Target, a bacterial Fis family transcriptional regulator: MKSSNPQIGSAFDDYLEAEDLLTEANEIAIKRVIAWQLQQEITSKQMTKTSVAKAMGTSRAAVDRLLDPTNTSVTLNTLGKAASVLGKRIKIELVEG

Starting antibody Fv, with its heavy chain (HC) and light chain (LC) each numbered sequentially: VH: EVQLVESGGGLIQPGGSLRLSCVVSGFTISDSDMSWIRQAPGKGLEWVSVIESNGSTSYADSVKGRFTISRDSSQNTLYLQMNSLRAEDTAVYYCARLESDPDAWGQGTLVTVSS VL: DIQMTQSPSPLSASVGDRVTITCQASQDIYINLNWYQQKPGKAPKLLIHDAKKLQAGVPSRFSGSGSGTDFTFTISSLQPEDIATYYCQQDYSYPLTFGGGTKVEIK

Every structure and change in binding below is computed, not measured.

## Step 1: LC 93

LC Ser93 grazes target Gln46, Met47 and Thr48. What does LC Ser93→Pro do?

Result: Computed binding falls sharply, and no reliable pose emerges. Proline may distort the loop whose neighbouring residues hydrogen-bond to the target's backbone. The starting antibody remains the working design.

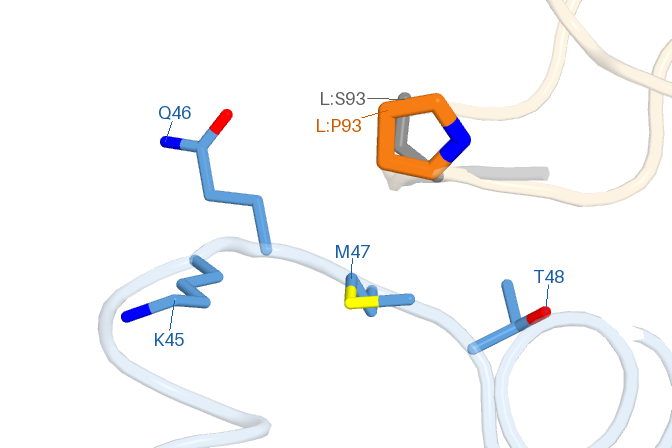
LC Ser93→Pro, overlaid on the earlier pose, with the old side chain gray, the new one orange, and target Lys45, Gln46, Met47 and Thr48 blue. The close-ups each come from a single predicted structure, whose polar contacts are dashed; the description keeps to bonds found in a majority of the models.

## Step 2: LC 94

LC Tyr94 rests against target Thr48 and pairs backbones with Gln46. How does LC Tyr94→Thr fare?

Result: It is predicted to destabilize the complex, leaving the pose uncertain. Threonine is probably too small to replace the ring's packing. Tyrosine stays.

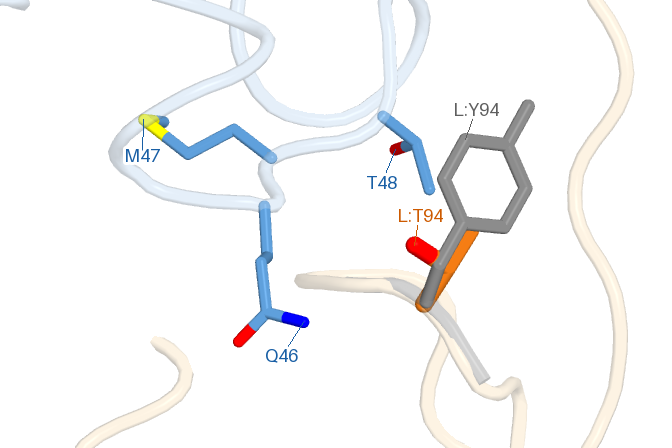
LC Tyr94→Thr with target Gln46, Met47 and Thr48.

## Step 3: LC 96

LC Leu96 only brushes target Thr48. What follows from LC Leu96→His?

Result: Computed binding drops steeply, with no dependable pose, so leucine stays. Such light contact does not explain the loss; leucine may support the surrounding loops.

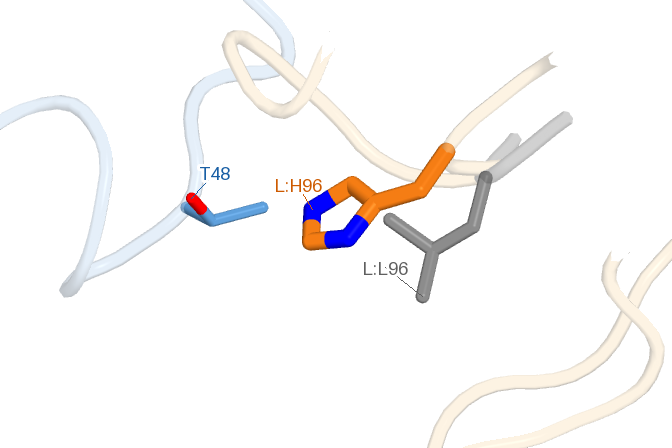
LC Leu96→His with target Thr48.

## Step 4: LC 50

LC Asp50 lies against target Lys54 and forms a salt bridge with it. What happens with LC Asp50→Pro?

Result: Computed binding goes down, and the antibody cannot be placed with confidence. The substitution may upset the local balance of charge and shape around Lys54. Aspartate is retained.

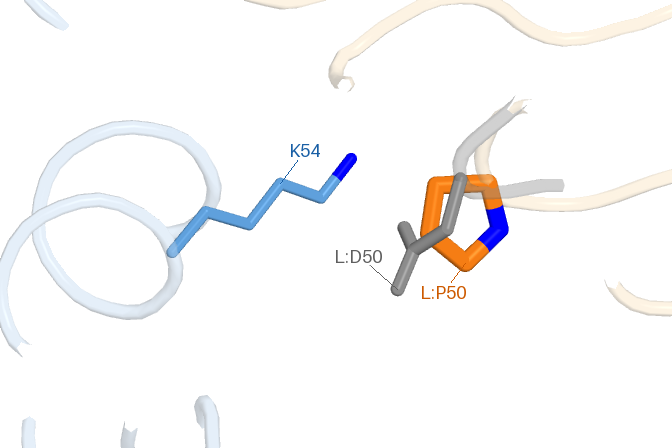
LC Asp50→Pro, overlaid on the earlier pose, with target Lys54.

## Step 5: LC 92

LC Tyr92 packs against target Ser51, and its backbone hydrogen-bonds to Thr48 and Ser51. What is the effect of LC Tyr92→Arg?

Result: The substitution is predicted to destabilize the complex and is dropped. The pose is unclear, but a flexible cation may suit this spot less well than a ring.

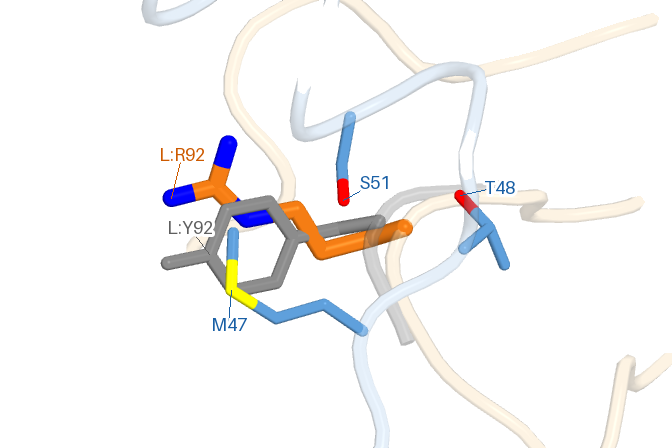
LC Tyr92→Arg with target Met47, Thr48 and Ser51.

## Step 6: HC 52

HC Glu52 makes faint contact with target Lys49. How does HC Glu52→Gln compare?

Result: Computed binding is essentially unchanged. Glutamine settles against Lys49, perhaps trading charge attraction for packing. The working design keeps glutamate.

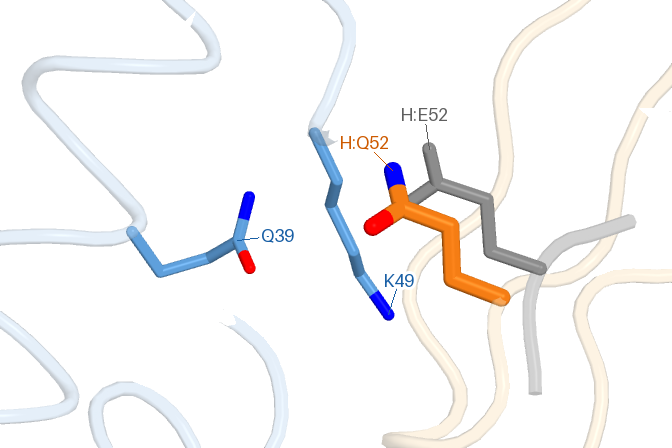
HC Glu52→Gln with target Gln39 and Lys49.

## Step 7: LC 50 and LC 91

LC Asp50 and LC Asp91 both form salt bridges with target Lys54, and the backbone of Asp91 hydrogen-bonds to target Thr48. What do LC Asp50→Pro and LC Asp91→Ala do together?

Result: Computed binding holds about level, and neither is adopted. Both bridges vanish and LC Asn32 stops packing against Lys54, but proline lies against that lysine, alanine keeps the backbone bond, and HC Glu99 gains packing with target Thr50.

Since proline alone fares worse, alanine appears to offset its cost. Perhaps Asp91 pays about as much to shed water as its bridge returns, or more when beside the proline.

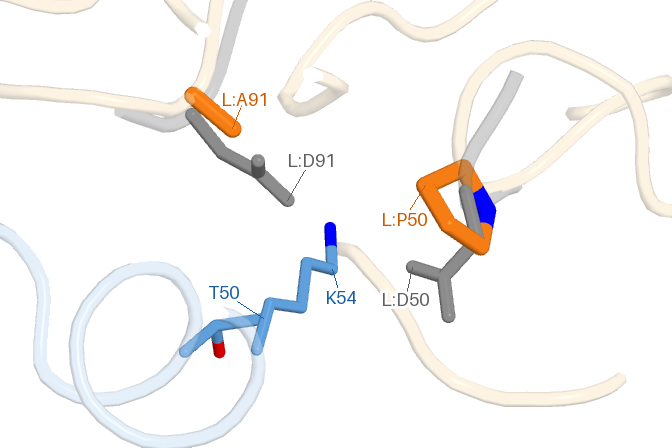
LC Asp50→Pro and LC Asp91→Ala with target Thr50 and Lys54.

## Step 8: HC 99 and LC 92

HC Glu99 has a hydrogen bond to target Thr50 and a salt bridge to Arg60, while LC Tyr92 engages target Thr48 and Ser51. What comes of HC Glu99→Leu with LC Tyr92→His?

Result: The pair is predicted to stabilize the complex, and both enter the working design. Histidine preserves tyrosine's contacts, while leucine only skims Thr50 and Arg60. These contacts do not explain the gain, and neither substitution can be credited alone.

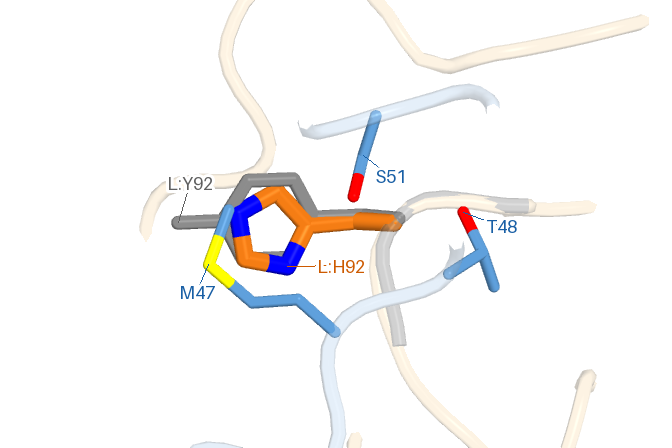
LC Tyr92→His with target Met47, Thr48 and Ser51.

## Step 9: HC 54

HC Asn54 hydrogen-bonds to target Gln39. What does HC Asn54→Asp do?

Result: Computed binding goes up, and the substitution is carried forward. Aspartate exchanges the Gln39 bond for a salt bridge with target Lys49. With size nearly constant, the added charge attraction is the likely cause.

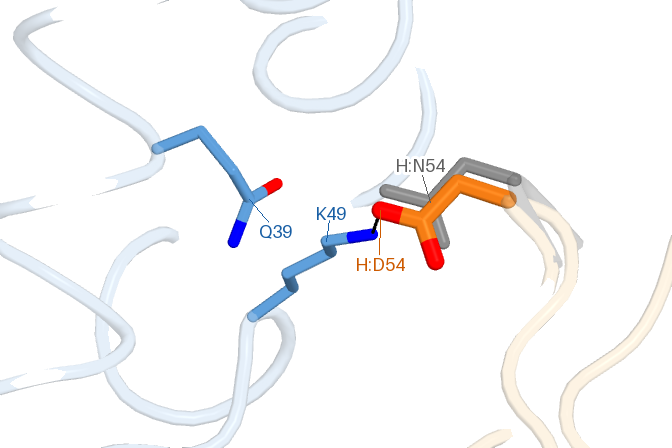
HC Asn54→Asp with target Gln39 and Lys49.

## Step 10: HC 99 and LC 93

In the working design, HC Leu99 now packs against target Thr48, its backbone hydrogen-bonded to Thr50. LC Ser93 still grazes target Gln46 through Thr48. How do HC Leu99→Arg and LC Ser93→Ala fare together?

Result: They are predicted to destabilize the complex severely, and both are discarded. Alanine keeps serine's light contacts, but arginine lies against Thr50 with its charge near target Lys54. The pose shifts, and LC His92 loses its packing with target Met47 and Ser51. Charge repulsion is plausible, though alanine's share cannot be separated.

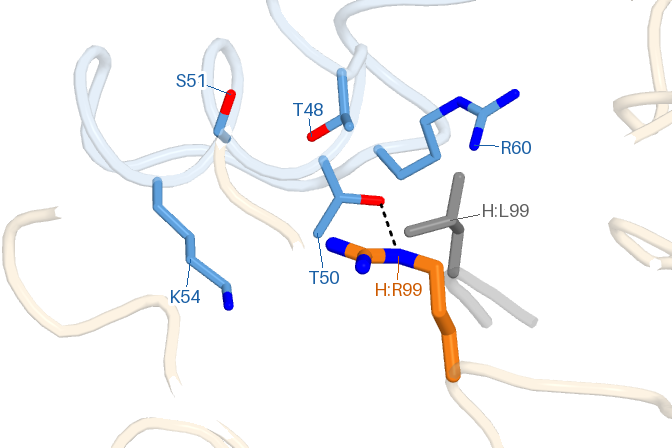
HC Leu99→Arg with target Thr48, Thr50, Ser51, Lys54 and Arg60.

## Step 11: LC 94

LC Tyr94 still covers target Thr48 and bonds to the Gln46 backbone. What happens with LC Tyr94→Asn?

Result: Computed binding goes far down, without a trustworthy pose. As with threonine, a small polar side chain seems unable to stand in for the ring. Tyrosine is retained.

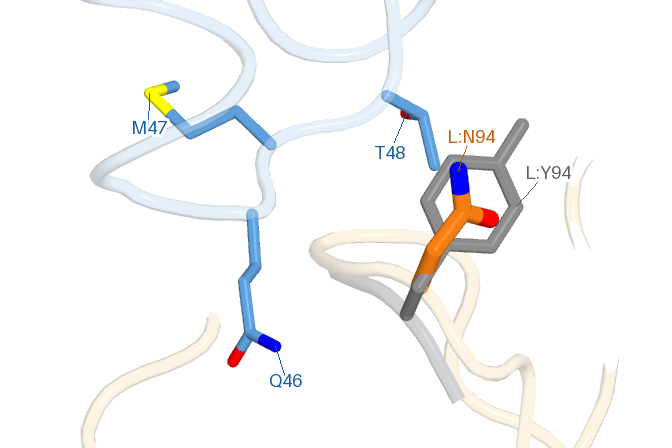
LC Tyr94→Asn with target Gln46, Met47 and Thr48.

## Step 12: LC 91

LC Asp91 forms a salt bridge with target Lys54 and a backbone hydrogen bond to Thr48. What is the effect of LC Asp91→Glu?

Result: Glutamate is predicted to stabilize the complex and joins the working design. It makes the same contacts, so the reason is uncertain; its extra methylene may let the charge meet Lys54 with better geometry.

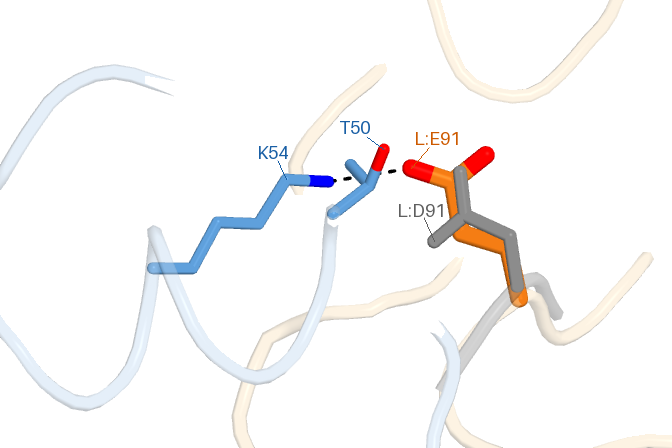
LC Asp91→Glu with target Thr50 and Lys54.

## Step 13: HC 33

HC Asp33 forms a salt bridge with target Arg60. What follows from HC Asp33→Gln?

Result: Computed binding suffers a large loss, and no convincing pose is found. Glutamine can hydrogen-bond but lacks the charge that Arg60 apparently favors here. Aspartate stays.

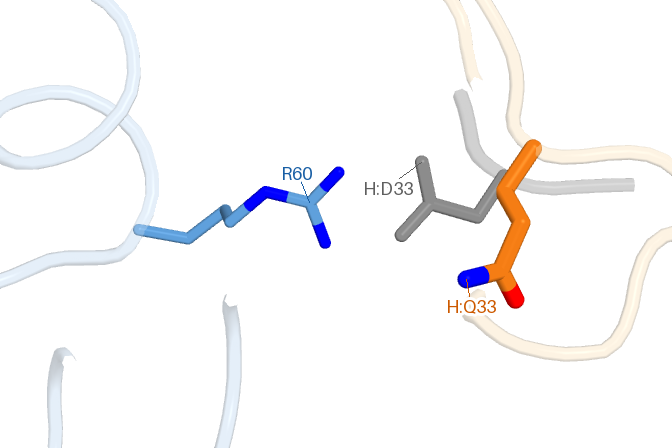
HC Asp33→Gln with target Arg60.

## Step 14: HC 33

Starting from the same bridge to target Arg60, how does HC Asp33→Val fare?

Result: Valine is predicted to destabilize the complex greatly and is set aside. It scarcely reaches Arg60. HC Glu52, which by now forms a salt bridge with target Lys49, switches to Arg60. One acid apparently cannot do the work of two.

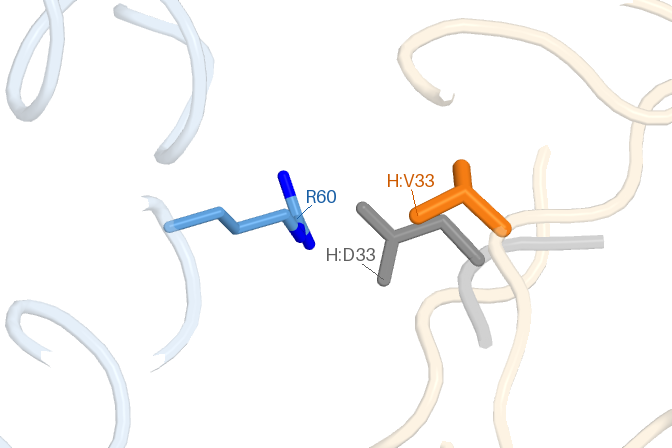
HC Asp33→Val with target Arg60.

## Step 15: HC 99

HC Leu99 sits against target Thr48, with its backbone bonded to Thr50. What does HC Leu99→Ile do?

Result: Computed binding plunges, so leucine remains. Isoleucine holds no consistent contact with the target, although HC Glu52 gains packing against target Lys49. Branching next to the backbone probably spoils the fit despite similar hydrophobicity.

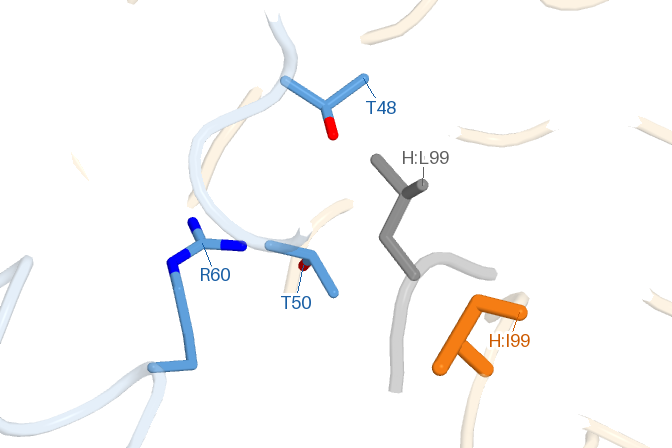
HC Leu99→Ile with target Thr48, Thr50 and Arg60.

## Step 16: LC 93

LC Ser93 lightly touches target Lys45 through Thr48. How does LC Ser93→Asn compare?

Result: Predicted stability is about the same, and serine stays. Asparagine hydrogen-bonds to the Lys45 backbone and packs against Gln46, but these contacts may merely replace ones with water.

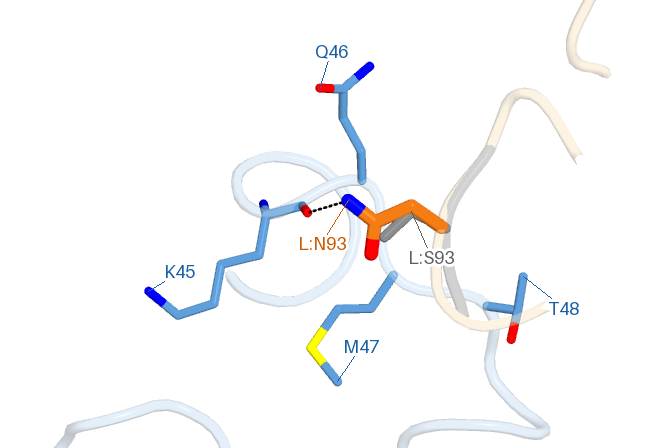
LC Ser93→Asn with target Lys45, Gln46, Met47 and Thr48.

## What the predictions favor

The best design carries HC Asn54→Asp, HC Glu99→Leu, LC Asp91→Glu and LC Tyr92→His. Its computed binding is far above the starting antibody's, and its interface is modelled with confidence.

Final sequence: VH: EVQLVESGGGLIQPGGSLRLSCVVSGFTISDSDMSWIRQAPGKGLEWVSVIESDGSTSYADSVKGRFTISRDSSQNTLYLQMNSLRAEDTAVYYCARLLSDPDAWGQGTLVTVSS VL: DIQMTQSPSPLSASVGDRVTITCQASQDIYINLNWYQQKPGKAPKLLIHDAKKLQAGVPSRFSGSGSGTDFTFTISSLQPEDIATYYCQQEHSYPLTFGGGTKVEIK

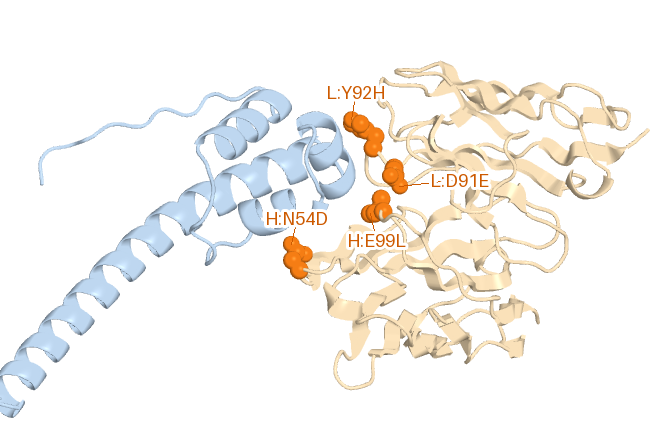
The final complex, with the target pale blue, the antibody pale orange and the substituted side chains as orange spheres.

The predictions favor acids facing the target's basic residues: HC Asp33 for Arg60, HC Asp54 and Glu52 for Lys49, and LC Glu91 and Asp50 for Lys54. These are not equally important. HC Asp33 tolerates neither replacement tried, whereas in the starting antibody HC Glu52, or the two LC acids together, can be neutralized with little predicted change.

Along target Gln46 to Ser51, the predictions favor backbone hydrogen bonds supported by well-fitted side chains: tyrosine at LC 94, leucine at LC 96, and histidine at LC 92 combined with leucine at HC 99. LC 93 accepts serine or asparagine. They argue against proline at LC 93 or alone at LC 50, small polar residues at LC 94, histidine at LC 96, isoleucine at HC 99, and arginine at LC 92 and probably HC 99, where it approaches a positively charged part of the target.